Mutations in a nanobody designed against Caldicellulosiruptor CheW

The starting design is a nanobody (VHH) that sits with all three CDRs against the chemotaxis coupling protein CheW from Caldicellulosiruptor. All structures and binding outcomes here are computed predictions, with no measurements behind them.

Target sequence: MEQYLIFRLADEHYGLNVNNIENIEKLMPITRVPHTKEYVKGVINLRGEIVPVIDLREKIGVEKEDFGEETRILIVNWKSEFKVGLIIDEVLDVVYLSKEDFDQATRDRNEFKFSIAKYNGLLINIINLEDVLFEKTEEV

Starting nanobody: QVQLVESGGGLVRTGGSLRLSCAASGSLSFLHIWKWYRQAPGLQREWIATIFKDKPNQYASSVEGRFTGSRENEETVYLYLNNLEPEDTAVYYCEVVDLLKMESYWGQGTQVTVSS

Modelled complex:
């Protein structure tokens, strides 16, 4: 049984293991950086640390909503090596999920495959950061 | 497009030392990290070091205390291999992870051979 942050991207629900999350920030000014992928919105200065920020909606390929009062930046720490900010539309809940909450089926969106969990009548797309943040470049 | 070239490998006796280097050609963003790996014959590629700009480096337990990484500049890093043993024989690879481009790049590797 592990804790997951449940959040919204457009009209869909997503979950991320809390172990990956360092903090949740309100939207703040993002400094644009040239020559990056469209979903890379730039960098923020987070208490003296420069953190890249990506728009998770653009990365995954869901419809973008305008920014609002509920918009947040999830600060995730990947493998204890670096931090990335993920723009999301709304934080909904923090829940415990066990193996029994997971469906054997997966959901595809573009090149991404998500595990599915059920919580309070909702279907939650479970994100694995390794599968979402970086495109694998190693070939056999 | 960024290309990485490792160098400094070679044949060395047990107990010897080598300095490996990894140099990038092309444009890296200002926000990137470097990693070193090795692959011995018949084994899986093994992470051995992560080299940071502004915090202490990380090392695999198999090499900690013997291997030291350092940055020369924004395009070049070193890996100092000390107290080499035959089991350190491998092809050594560098990777750079560009955090603004959200891409990683690999070198083609440099052979290190440690003789008895």
């Amino acid at each position: 049984m592990e804790q997951y942050l449940i959040f919204r991207l457009a009209d869909e629900h997503y979950g991320l293991n809390v172990n990956n999350i360092e903090n949740i920030e309100k939207l703040m000014p993002i400094t644009r950086v040239p020559h990056t992928k469209e979903y890379v919105k730039g960098v923020i200065n987070l208490r003296g640390e420069i953190v890249p920020v990506i728009d998770l909606r653009e990365k995954i390929g869901v419809e973008k909503e305008d920014f609002g009062e509920e918009t947040r930046i999830l600060i995730v720490n990947w493998k204890s090596e670096f931090k990335v900010g993920l723009i999301i539309d709304e934080v909904l809940d923090v829940v415990y999920l066990s193996k029994e909450d997971f469906d054997q089926a997966t959901r595809d969106r573009n090149e991404f495959k998500f595990s599915i969990a059920k919580y309070n009548g909702l279907l939650i797309n479970i994100i694995n950061l390794e599968d979402v943040l970086f495109e694998k470049t190693e070939e056999v | 497009q960024v290309q990485l070239v490792e160098s400094g490998g070679g044949l060395v006796r047990t107990g010897g030392s080598l300095r490996l280097s990894c140099a990038a050609s092309g444009s890296l963003s200002f926000l990137h990290i470097w990693k070193w790996y090795r692959q011995a014959p018949g084994l899986q590629r093994e992470w051995i070091a992560t080299i940071f700009k502004d915090k202490p480096n990380q090392y695999a337990s198999s090499v900690e205390g013997r291997f030291t990484g350092s940055r020369e500049n924004e395009e070049t890093v070193y890996l100092y291999l000390n107290n080499l043993e035959p089991e350190d024989t491998a092809v050594y690879y560098c990777e750079v992870v560009d955090l603004l481009k959200m891409e990683s790049y690999w070198g083609q590797g440099t052979q290190v051979t440690v003789s008895s």

Numbering runs sequentially along each chain, not by an antibody scheme. In CDR3, the binder's M102 lies among target Y39, I54, L133 and F134, while its neighbors K101 and E103 hold target K37 by a backbone hydrogen bond and a salt bridge. Binder F30 and L100 rest on target V33, binder L31 on target P52, and binder I33 and L99 on target F82. Binder K35, T50 and F52 gather around target E81.

Round 1 changes M to L at position 102 in CDR3, which is computed to be strongly unfavorable. Methionine lay against target Y39, I54, L133 and F134, whereas with leucine the nanobody cannot be placed reliably. This hydrophobic patch may need a flexible, unbranched chain, though no dependable structure confirms it. The starting design remains the running best.

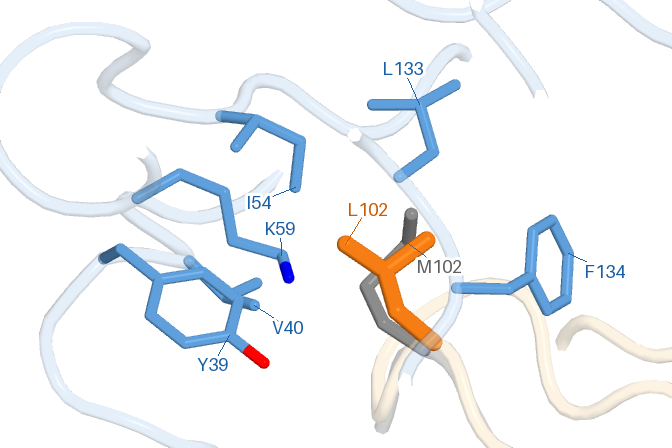
M to L at position 102 is shown near target Y39, I54, L133 and F134, with the old side chain gray, the new one orange and target residues blue. Dashes in these pictures mark polar contacts in a single prediction; a bond that most other predictions lack is treated as absent in the text.

Round 2 combines L to R at position 31 and I to L at position 33 in CDR1 with L to A at position 99 in CDR3, and the computed effect is about neutral. Binder R31 still touches target P52, adds F82 and hydrogen-bonds to the K83 backbone. Binder L33 trades target E81 for W78, and both it and binder A99 stay on target F82. The nanobody shifts: its K35 moves from target E81 to E130, its K55 pairs with E81, and its T50 and K101 lose their hydrogen bonds. Gains and losses seem to cancel, and the mutations are not kept.

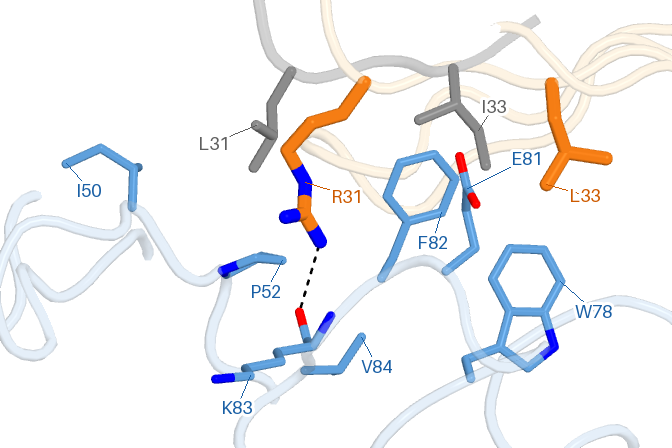
L to R at position 31 and I to L at position 33 are shown with target P52, W78, E81, F82 and K83.

In round 3, E to W at position 103 in CDR3 is computed to be unfavorable. The glutamate formed a salt bridge with target K37, and the tryptophan variant yields no trustworthy binding geometry. Replacing that charge partner with a bulky neutral ring is a plausible cause. The glutamate stays.

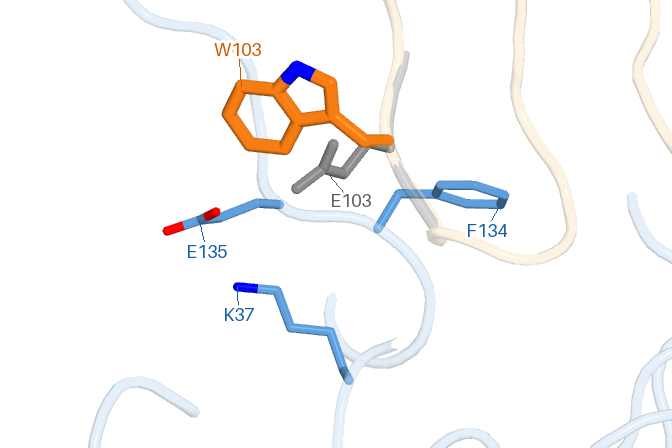
E to W at position 103 is shown with target K37, F134 and E135.

Round 4 makes F to I at position 30 in CDR1, with K to R at position 53 and Q to R at position 58 in CDR2. The set is computed to be highly unfavorable and is dropped. Previously, binder F30 leaned on target V33, binder Q58 hydrogen-bonded to the target S80 backbone, and binder K53 had no lasting contact. No reliable complex emerges, so contacts cannot show which mutation is responsible.

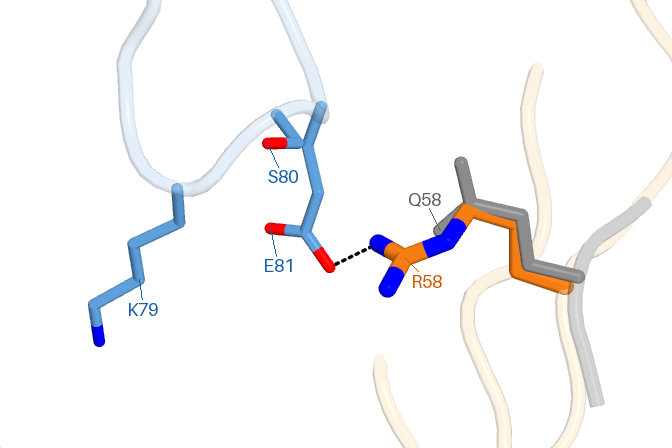
Q to R at position 58 is shown with target K79, S80 and E81.

Round 5 changes K to R at position 35 in CDR1, which is computed to be favorable and becomes the running best. Arginine keeps the salt bridge to target E81 and now also lies against that residue. Its broad guanidinium group probably engages the glutamate well enough to outweigh a new closeness to the positive target K79.

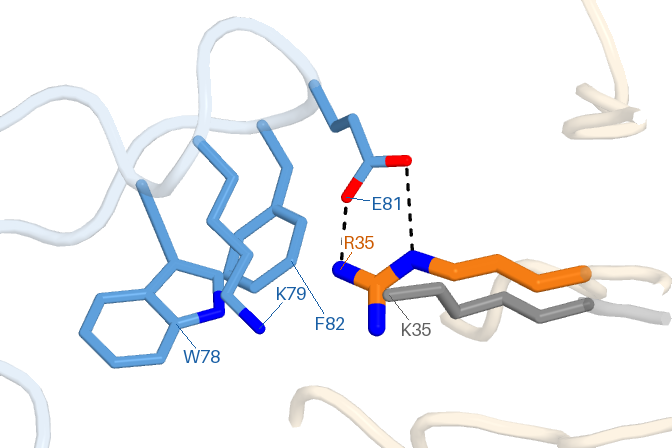
K to R at position 35 is shown with target W78, K79, E81 and F82.

For round 6, T to I at position 50 in CDR2 is computed to be unfavorable. Isoleucine still touches target E81 but has no hydroxyl to hydrogen-bond with it. That loss likely outweighs a new contact between binder R45 and target V140. Threonine is retained.

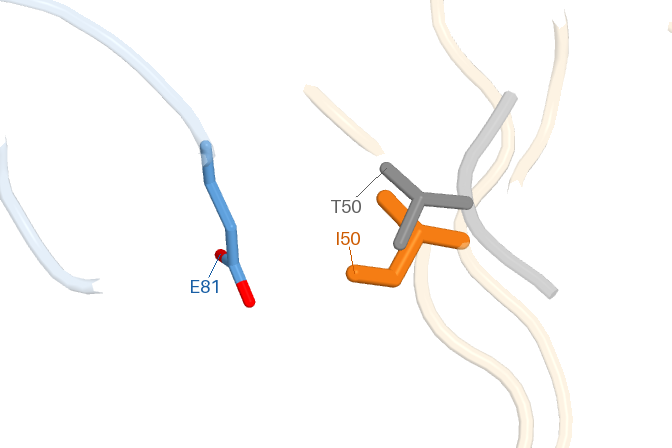
T to I at position 50 is shown with target E81.

Round 7 brings K to R at position 55 and Q to R at position 58 in CDR2, plus S to R at position 104 in CDR3. Together they are computed to be favorable, and all enter the running best. Binder R55 preserves a hydrogen bond to the target E81 backbone, while binder R58 exchanges its bond to the target S80 backbone for a salt bridge with E81. Where serine only grazed target T137, binder R104 lies against target W78 and F134 and pairs with E130. Binder R35 is no longer close to target K79, though binder I33 and L100 lose target E81 and V33, respectively. Arginine's long chain and charged tip appear to suit aromatic rings beside acids, but no single mutation can be credited.

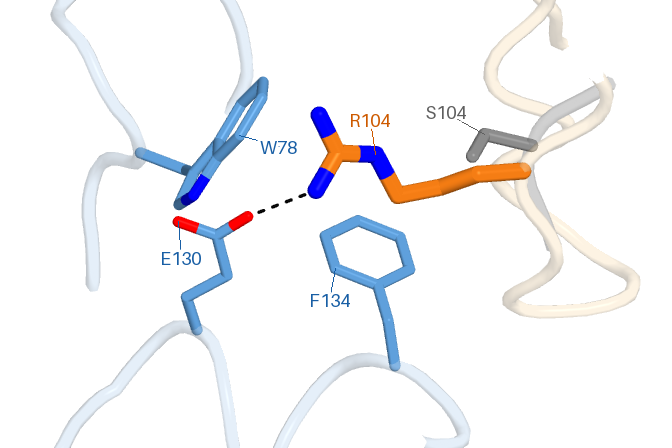
S to R at position 104 is shown with target W78, E130 and F134.

In round 8, T to H at position 50 is computed to be strongly unfavorable and is discarded. Histidine touches target E81 and F82 without making threonine's hydrogen bond. Binder R35 loses its salt bridge to target E81, and binder F52 moves from that residue to target F82. The larger ring seems to disrupt the group around E81, at a cost that new hydrophobic contacts in CDR3 do not repay.

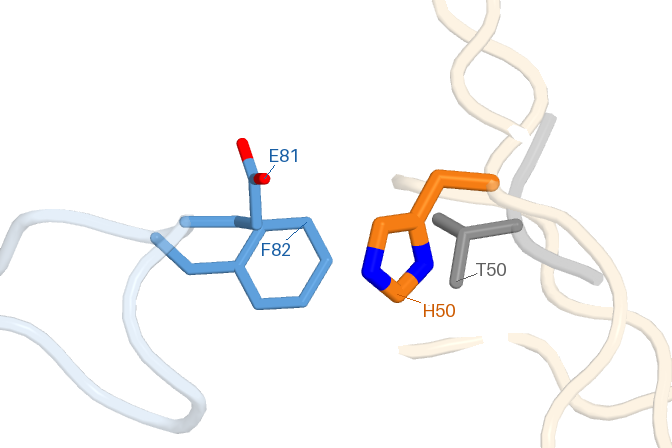
T to H at position 50 is shown with target E81 and F82.

Round 9 mutates each CDR, with R to F at position 35, F to Y at position 52 and L to R at position 100. This is computed to be unfavorable by a wide margin, so the running best stands. Binder F35 touches target E81 and F82 but cannot form a salt bridge, although binder Y52 adds a hydrogen bond to E81. Binder R100 settles on target V33, which leucine had only brushed. Elsewhere, binder L31 leaves target P52, binder K101 loses its bond to target K37, and binder M102 rearranges. The lost charge pair may contribute, but its effect is not isolated.

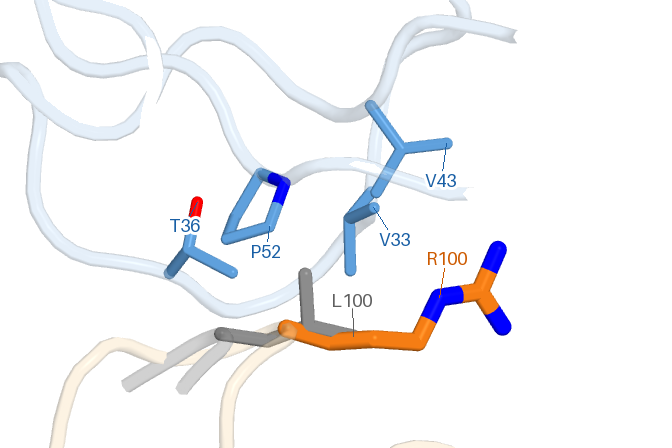
L to R at position 100 is shown with target V33, T36, V43 and P52.

Round 10 pairs L to P at position 99 with K to F at position 101, both in CDR3. The pair is computed to be favorable and is carried forward. Proline keeps the contact with target F82, and phenylalanine rests on target T36, while the backbone bond from position 101 to target K37 is lost. Binder F30 gains target I50, binder I33 regains target E81, and binder R35 again nears target K79. Proline may stiffen the loop while the aromatic ring adds surface, but their contributions cannot be separated.

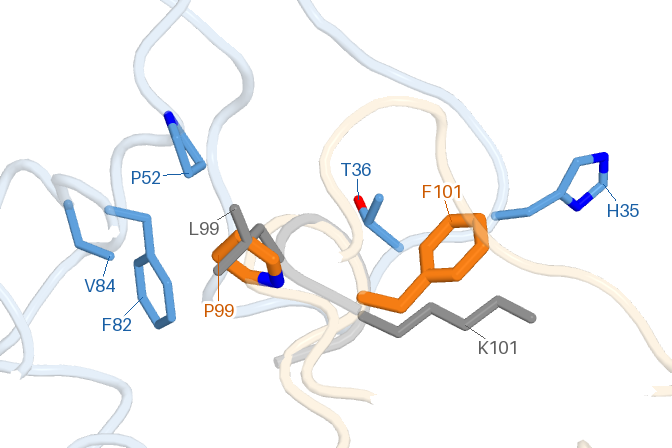
L to P at position 99 and K to F at position 101 are shown with target H35, T36, P52 and F82.

Round 11, R to D at position 104, is computed to be unfavorable. Aspartate still touches target F134 but gives up W78 and the salt bridge with E130, and binder R55 and R58 also lose some contacts. A short, acidic side chain presumably lacks both the reach and the charge for this site. Arginine stays.

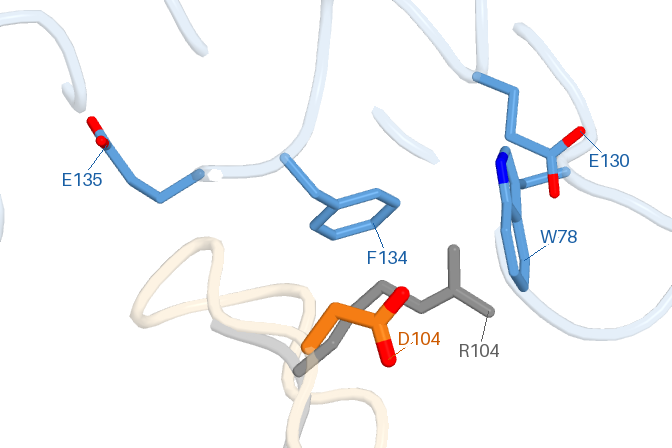
R to D at position 104 is shown with target W78, E130, F134 and E135.

Round 12 joins R to Q at position 35 with R to N at position 58, and is computed to be highly unfavorable. Binder Q35 only skims target W78 and E81. Binder N58 makes no persistent contact, where arginine had bonded to the target K79 backbone. Both positions lose their salt bridges to target E81, suggesting that shorter, neutral amides cannot replace positive charge here. Neither mutation is kept.

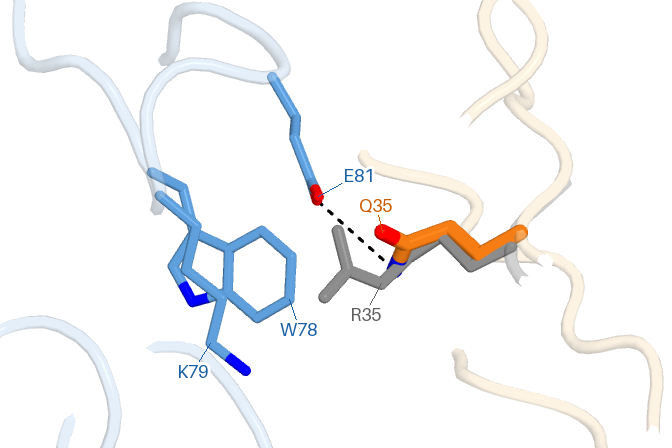
R to Q at position 35 is shown with target W78, K79 and E81.

In round 13, I to M at position 33, L to I at position 100 and R to W at position 104 are computed to be strongly unfavorable together, and are set aside. Binder M33 keeps target E81 and F82, while binder I100 holds target V33 but loses T36. Binder W104 covers target W78 and F134 without pairing with E130. The missing salt bridge may matter, but these modest contact changes do not fully explain so large a decline.

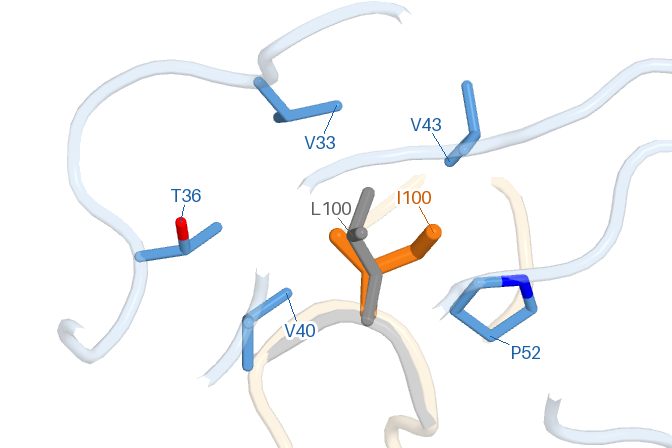
L to I at position 100 is shown with target V33, T36, V40, V43 and P52.

Round 14 changes L to G at position 31, which is computed to be unfavorable. Without a side chain, the position loses target P52, and binder R55 also stops resting against target E81. Lost hydrophobic contact and a looser CDR1 are both possible reasons. Leucine is retained.

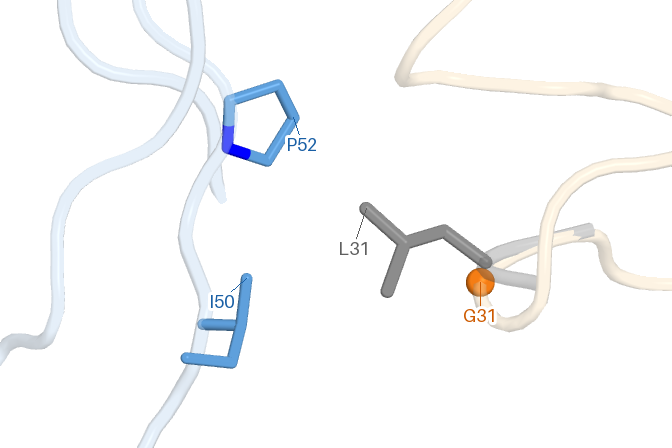
L to G at position 31 is shown with target I50 and P52.

Round 15 makes R to W at position 35 and R to K at position 58, a pair computed to be very unfavorable. Binder K58 keeps a salt bridge with target E81 but loses the bond to the K79 backbone. Binder W35 lies against target K79, E81 and F82 with no charge to offer, and binder T50 loses its hydrogen bond. New salt bridges, from binder R55 to target E81 and binder E95 to target K79, apparently cannot compensate. The running best is unchanged.

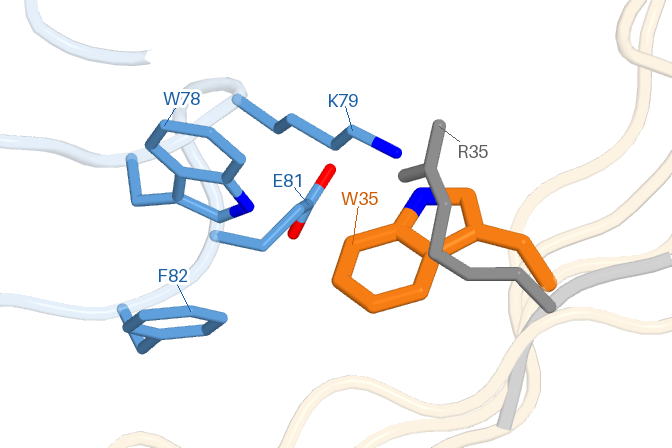
R to W at position 35 is shown with target W78, K79, E81 and F82.

The best design overall is that of round 10, which carries R35, R55, R58, P99, F101 and R104. It is computed to be far more favorable than the start, and its interface is predicted with confidence.

Final nanobody: QVQLVESGGGLVRTGGSLRLSCAASGSLSFLHIWRWYRQAPGLQREWIATIFKDRPNRYASSVEGRFTGSRENEETVYLYLNNLEPEDTAVYYCEVVDPLFMERYWGQGTQVTVSS

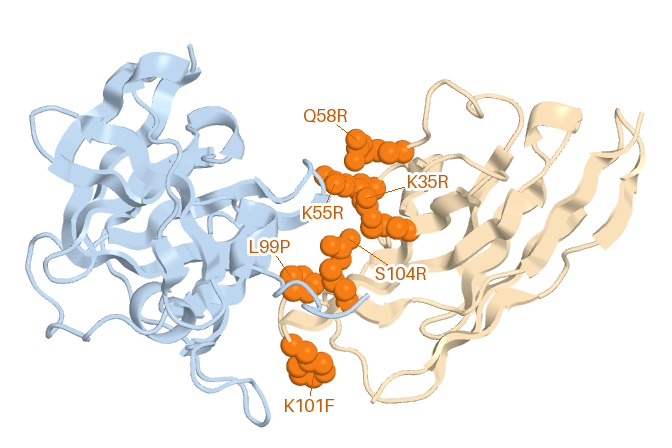
The whole final complex is shown with the target pale blue, the binder pale orange and the side chains that differ from the start as orange spheres.

The predictions favor a binder that surrounds target E81 with positive charge and hydrogen bonds. Single mutations support arginine at binder position 35 and the small hydroxyl-bearing threonine at 50, while arginines at 55 and 58 are supported as part of a group. At binder position 104, arginine suits the target's combination of aromatic W78 and F134 with acidic E130. Binder position 103 favors glutamate, facing target K37.

On the hydrophobic surface, the predictions favor methionine at binder position 102 against target Y39, I54, L133 and F134, and a side chain such as leucine at binder position 31 to cover target P52. Binder P99 and F101 are favored as a pair, on target F82 and T36. The substitutions to avoid in the binder are leucine at 102, tryptophan at 103, aspartate at 104, glycine at 31 and bulkier residues at 50. Every combination that removes the positive charge at binder position 35 is also predicted to bind much less well, even when other contacts appear in its place.